Researcher: The target is small ribosomal subunit protein bS6 from a SAR202 cluster bacterium: MPREREYELLMVLSPALDEAGSSKAVENVHKLISDRGGNLTAQEDWGLKRLAYPLRDFREGNYHLARFTIEVGQLRDLEASLRLREEVLRHLLTRVEA

The starting nanobody is: QVQLVEYGGGSVQAGGYLRLSCVASGSISRIKAMGWYRQAPGKERELVASIIRDVLIIYADSVKGRFTISRDNAKNTVYLQMNSLKPEDTAVYYCAANVRLSSSFRYWGQGTQVTVSS

A model of the two together, with the target as the first chain:
Amino acid sequence: MPREREYELLMVLSPALDEAGSSKAVENVHKLISDRGGNLTAQEDWGLKRLAYPLRDFREGNYHLARFTIEVGQLRDLEASLRLREEVLRHLLTRVEA
Amino acid sequence: QVQLVEYGGGSVQAGGYLRLSCVASGSISRIKAMGWYRQAPGKERELVASIIRDVLIIYADSVKGRFTISRDNAKNTVYLQMNSLKPEDTAVYYCAANVRLSSSFRYWGQGTQVTVSS
């Protein structure tokens, strides 16, 4: 059986979304993870933060952290799916190391 | 694990500038984020600026446009350039680091005093 590993996904979400839109964006990303056999282990809402430089003309973004386990072979597809989400201005995916 | 030492604190007049540095040692290859916090007397410690994987930079609203965070990976050092200083910036400034992504930092330096006179 392929081995699952723990990852951290930090997302910068569009500040143009209202509260309901932001919640839906987070739900959609969690679904991308679960559809690939991943399991959410933690999440943090960092809130609205000022950006050092604009992303798609936005000067701020909503930061959301998801920590999850997933089989390593699913990562490429997950990242490709994330890049297609307009509501995700940027993401950073890293492995949690012991 | 990770040790952090701050340098560059001191006293300046309002409108002045200072540059803080923070040198990391120990298990530095595992660091994912570094940042600066400050604590004024009688107030809670607050985030000033952070740099995440050298890609994402966050500033507090009160310092945006005046302070600049940067990192020299070759020296494992993070800097805070503080311009247009105000008496309200008077605080002990702490360097912080994390080996995981989190809003709460795990490793802390001892702090360096910055005092801004009117």

How does it sit?

Modeller: Every structure and binding outcome here is computed rather than measured. Numbering is sequential along each chain. CDR2 lies against the target's strands around Leu10, Trp46, Tyr63 and Leu92, and against loop residue Ala52. In CDR3, the Leu101 backbone hydrogen-bonds to target Glu8 and Arg67, while Ser102 and Ser103 bond to target Glu44. Binder Lys32 and Asp61 form salt bridges with target Glu8 and Arg50, respectively.

Researcher: What does the binder change p.Arg53Leu do in CDR2?

Modeller: It scores about level with the start and is not kept. Leucine retains arginine's contact with target Leu92 and adds Thr94, without evident benefit.

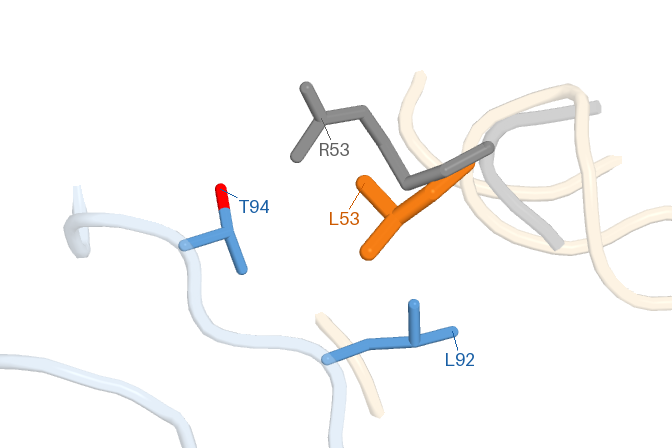
Position 53 in p.Arg53Leu, old side chain gray and new orange, with target Leu92 and Thr94 in blue. Throughout, dashed lines are the polar contacts of just the one model drawn; the description keeps to bonds found in a majority of the models.

Researcher: And p.Leu56His, also in CDR2?

Modeller: Predicted affinity is essentially unchanged, so the baseline stays. Leucine rests against target Leu10 and Arg90, whereas histidine hydrogen-bonds to Tyr63 and Arg90 and touches Leu92, apparently an even trade.

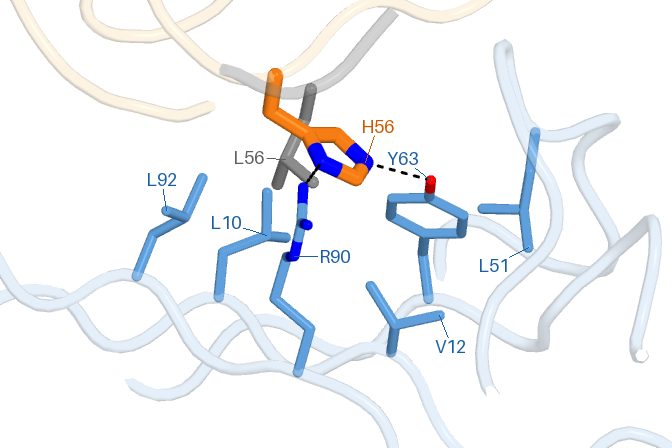
The p.Leu56His change near target Leu10, Tyr63, Arg90 and Leu92.

Researcher: What about p.Leu56His/p.Ser103Leu?

Modeller: The pair underperforms in silico and is dropped. Leu103 still meets target Trp46 but loses serine's hydrogen bonds to Glu44, and His56 merely rests against target Arg90 and Leu92. Since histidine alone is tolerated, Leu103 is the likelier cause.

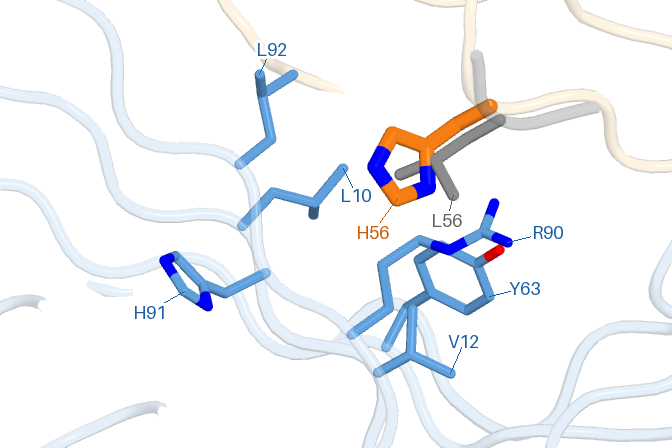
The p.Leu56His change among target Tyr63, Arg90, His91 and Leu92.

Researcher: How does p.Tyr59Val fare in CDR2?

Modeller: Predicted affinity increases, and this becomes the baseline. Valine keeps the contact with target Ala52 and gains a backbone-to-backbone hydrogen bond with Arg50. Its preference for extended conformations may help align the chains.

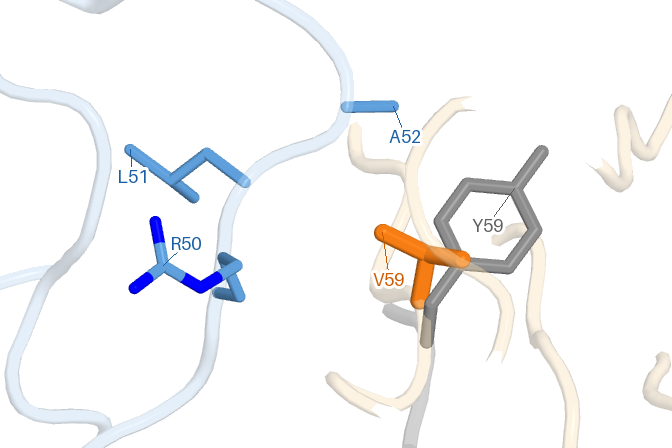
The p.Tyr59Val change beside target Arg50, Leu51 and Ala52.

Researcher: And p.Ser103Thr?

Modeller: It scores below the baseline, so serine stays. Contact with target Trp46 survives, but the backbone hydrogen bond to Glu44 goes. Even an added methyl group may disturb this part of CDR3.

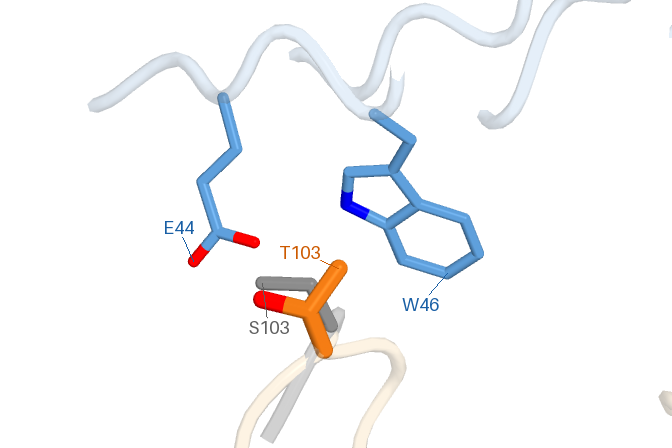
The p.Ser103Thr change with target Glu44 and Trp46.

Researcher: Next door, p.Ser102Leu?

Modeller: Predicted affinity decreases sharply, and the change is discarded. In this baseline, serine only grazes target Glu44 and Trp46. Leucine makes fuller contact, including with target Leu65 and Arg67, but binder Lys32 loses its salt bridge, and Ile57 and Val59 their backbone bonds. Accommodating the bulk seems to shift the whole binder.

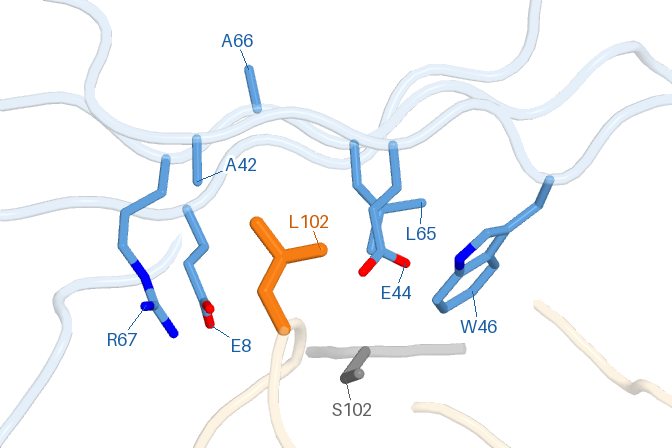
The p.Ser102Leu change amid target Glu8, Glu44, Leu65 and Arg67.

Researcher: What happens with p.Leu56Phe?

Modeller: It outperforms the baseline in silico and is carried forward. Leucine here touches target Val12, Arg90 and Leu92. The ring also reaches Leu10, Tyr63 and His91, plausibly filling this largely hydrophobic patch better.

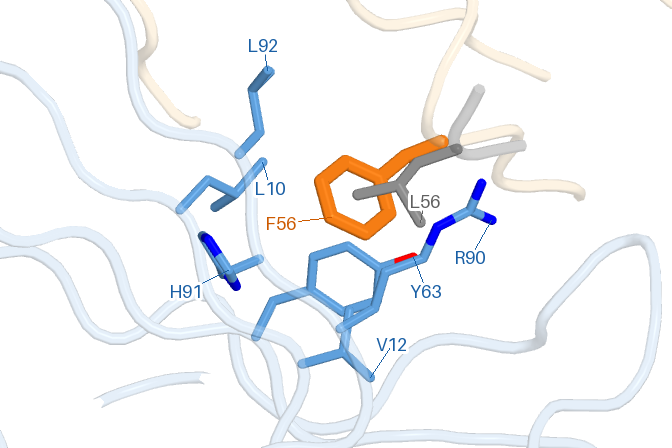
The p.Leu56Phe change against target Leu10, Val12, Tyr63 and Leu92.

Researcher: And p.Val59Tyr/p.Ser103Gly?

Modeller: That is predicted to be damaging and is not kept. Valine's contact with target Arg50 goes, and tyrosine finds no lasting partner. Glycine keeps the backbone bond to target Glu44 but loses the side-chain bond and the Trp46 contact. Either change could be responsible.

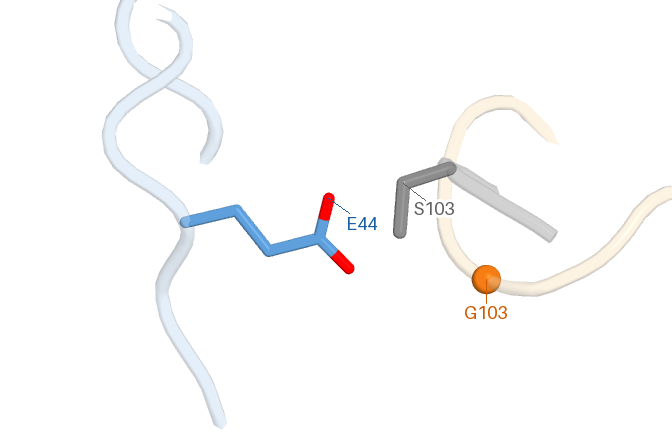
The p.Ser103Gly change near target Glu44, with the old binder overlaid on the new pose.

Researcher: What of p.Phe56Gln/p.Leu101Arg?

Modeller: It scores far below the baseline, which stands. No reliable placement emerges, so there are no new contacts to interpret. Both changes put polar groups where hydrophobic ones pack, Phe56 around target Leu10 and Leu101 against target Leu65.

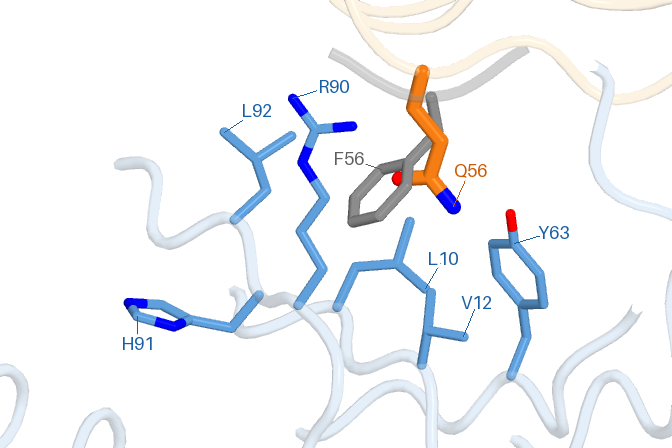
The p.Phe56Gln change overlaid on the earlier pose, near target Leu10, Tyr63 and Leu92.

Researcher: And p.Lys32Asn/p.Leu101Met, spanning CDR1 and CDR3?

Modeller: Predicted affinity decreases steeply, so neither is kept. The binding geometry is uncertain. Asparagine cannot reproduce lysine's salt bridge to target Glu8, and methionine may fit target Leu65 differently, but their effects cannot be separated.

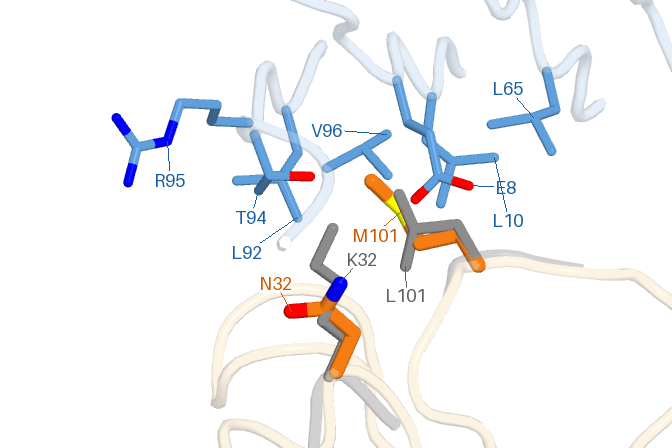
The p.Lys32Asn/p.Leu101Met changes with target Glu8, Leu65 and Arg95.

Researcher: How about p.Arg53Leu/p.Phe56His?

Modeller: The pair is predicted to be advantageous and becomes the baseline. Leu53 touches target Thr94 as well as Leu92, while His56 exchanges broad packing for hydrogen bonds to target Tyr63 and Arg90. Each residue is neutral alone in the starting design, so the benefit may depend on their pairing or on binder Val59.

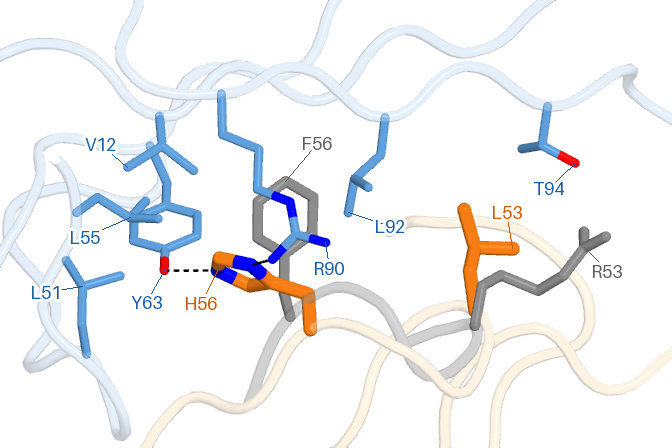
The p.Arg53Leu/p.Phe56His changes beside target Tyr63, Arg90, Leu92 and Thr94.

Researcher: Then p.Arg30Tyr/p.Val59Ile?

Modeller: It is predicted to be tolerated, without gain, so the baseline holds. In CDR1, Arg30 only brushes target Glu97 and Ala98, and tyrosine makes no consistent contact. Isoleucine, branched like valine, preserves the backbone bond to target Arg50.

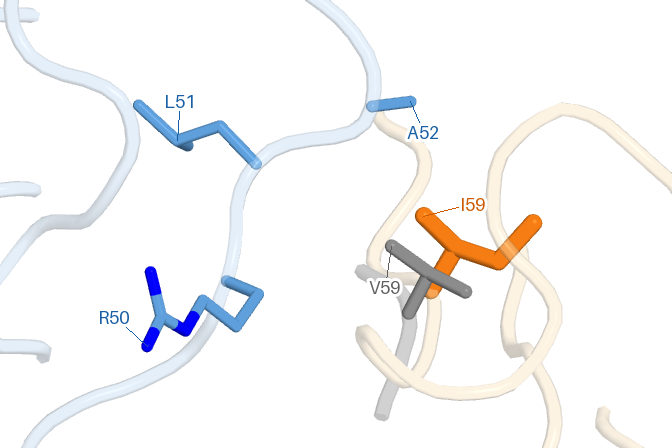
The p.Val59Ile change alongside target Arg50, Leu51 and Ala52.

Researcher: What does the reversal p.His56Leu do?

Modeller: It underperforms in silico, and histidine stays. Leucine still touches target Tyr63 and Leu92, but its side chain cannot hydrogen-bond to Tyr63 or Arg90. Those bonds appear to matter more here than in the starting design.

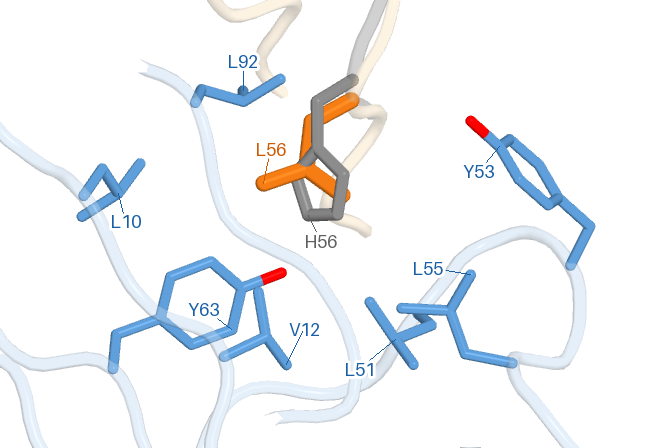
The p.His56Leu change near target Leu10, Tyr63 and Leu92.

Researcher: And p.Val59Glu/p.Arg100Tyr?

Modeller: This scores above the baseline and replaces it. Glu59 keeps the backbone bond to target Arg50 and adds a salt bridge to it. In CDR3, Tyr100 makes little contact, giving up arginine's salt bridges to target Glu6 and Glu8 but removing a positive charge near Arg67. Either change could supply the gain.

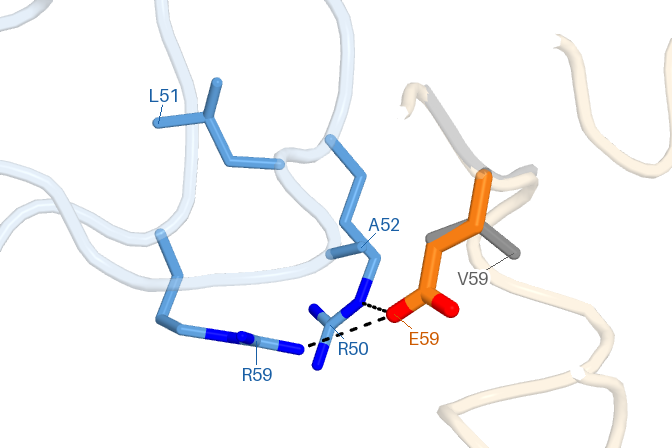
The p.Val59Glu change with target Arg50, Leu51, Ala52 and Arg59.

Researcher: What about p.Lys32Asn/p.Leu101Arg?

Modeller: It is predicted to be severely damaging and is dropped. With no dependable pose, the cause is unclear. Losing lysine's salt bridge to target Glu8 could hurt, as could replacing a packed leucine with a positive charge beside target Arg67.

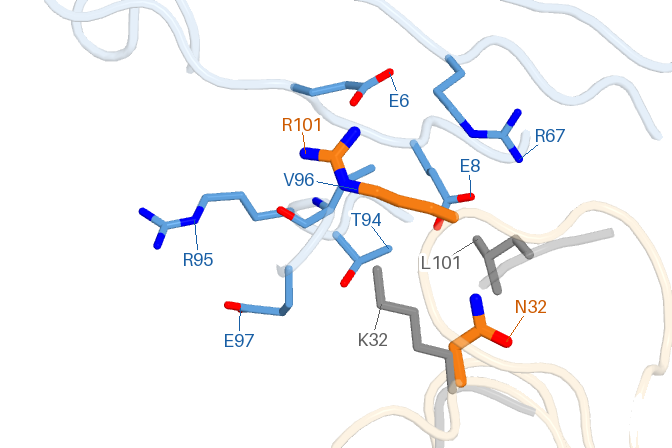
The p.Lys32Asn/p.Leu101Arg changes overlaid on the earlier pose, near target Glu8, Arg67 and Thr94.

Researcher: And p.Val55Ile/p.Leu101Ala?

Modeller: Predicted affinity decreases greatly, leaving the baseline in place. This variant also lacks a settled position. Val55 in CDR2 only skims target Arg90 and Leu92, while Leu101 nestles against target Glu8, Leu65 and Thr94. Shortening leucine is the likelier cause, though no round isolates it.

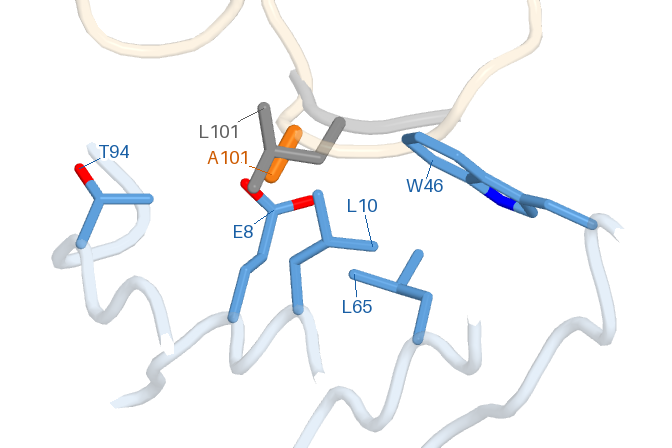
The p.Leu101Ala change overlaid on the earlier pose, with target Glu8, Leu65 and Thr94.

Researcher: How does p.Ser102Tyr do?

Modeller: It scores far below the baseline and is rejected. Serine's hydrogen bond to target Glu44 disappears, and neighbouring Leu101 loses its backbone bond to target Arg67. As with leucine at position 102, bulk seems to disrupt contacts elsewhere.

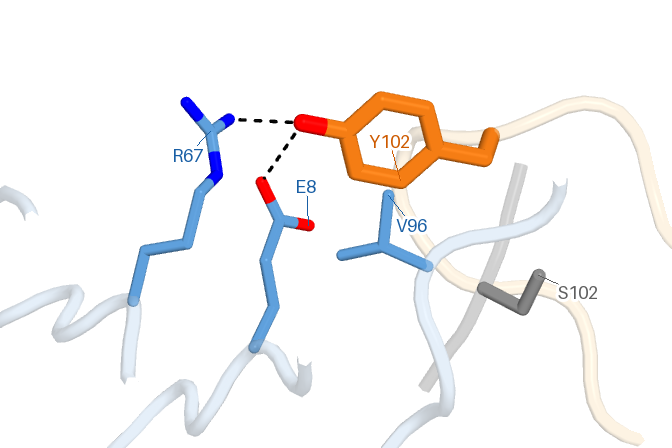
The p.Ser102Tyr change near target Glu8, Arg67 and Val96, with the old binder overlaid on the new pose.

Researcher: And p.His56Leu/p.Tyr100Arg?

Modeller: The pair underperforms in silico and is not kept. Position 56 loses its bonds to target Tyr63 and Arg90. Arg100 regains salt bridges to target Glu6 and Glu8 but again sits near Arg67. Because p.His56Leu already scores lower alone, this round cannot establish whether Tyr100 helps.

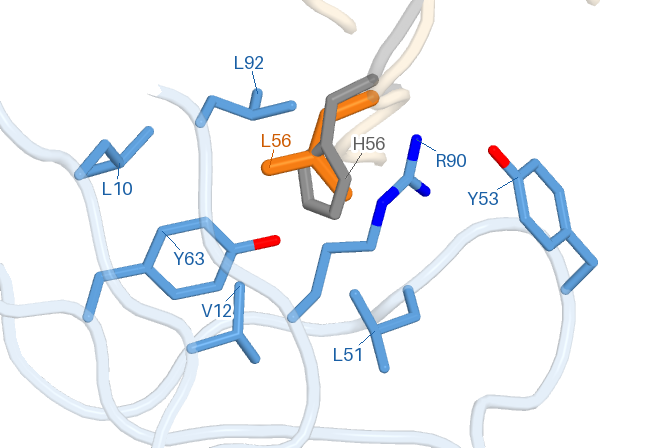
The p.His56Leu change among target Tyr63, Arg90 and Leu92.

Researcher: What about p.Ile57Tyr/p.Ile58Thr in CDR2?

Modeller: Predicted affinity decreases sharply, so both isoleucines stay. Tyr57 still touches target Ala52 but loses the backbone bond to it, while Thr58 keeps target Lys49 and loses Tyr63. Both losses may contribute.

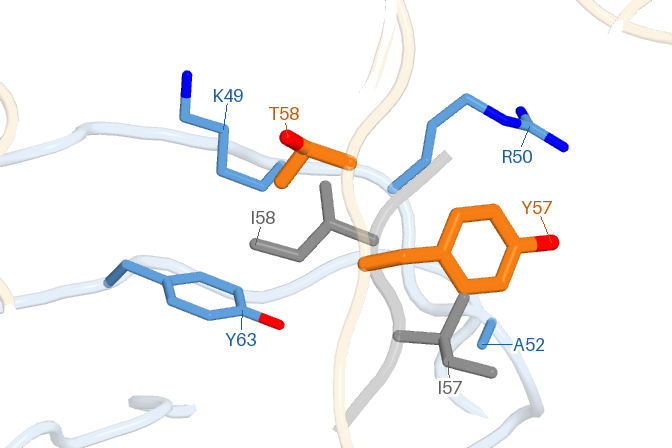
The p.Ile57Tyr/p.Ile58Thr changes beside target Lys49, Arg50, Ala52 and Tyr63.

Researcher: Which design comes out best overall?

Modeller: The one carrying p.Arg53Leu/p.Leu56His/p.Tyr59Glu/p.Arg100Tyr scores far above the start, with a confidently predicted interface. Its sequence is: QVQLVEYGGGSVQAGGYLRLSCVASGSISRIKAMGWYRQAPGKERELVASIILDVHIIEADSVKGRFTISRDNAKNTVYLQMNSLKPEDTAVYYCAANVYLSSSFRYWGQGTQVTVSS

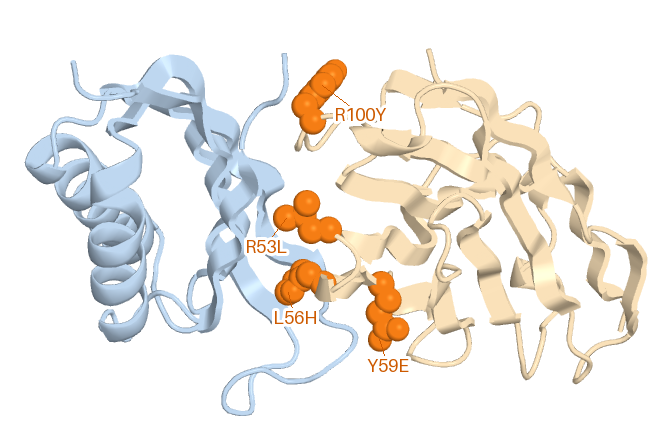
The whole final complex, target pale blue and binder pale orange, with side chains that differ from the start as orange spheres.

Researcher: So what does this target want from a binder?

Modeller: The predictions favor a CDR2 whose backbone pairs with target Arg50 and Ala52, with isoleucines at binder positions 57 and 58. At 59, valine or isoleucine serves, and the best design's glutamate also complements target Arg50. At binder position 56 they favor a ring, especially hydrogen-bonding histidine alongside Leu53.

They also favor keeping positive Lys32 by target Glu8, hydrophobic Leu101 against target Leu65, and small, polar serines at 102 and 103 by target Glu44. Binder positions 30 and 100 seem less demanding. The predictions argue against enlarging either serine, and against gaining local contacts at the expense of backbone hydrogen bonds. Replacing Lys32, Leu101 or the isoleucine pair also looks risky, although that evidence comes only from combined changes.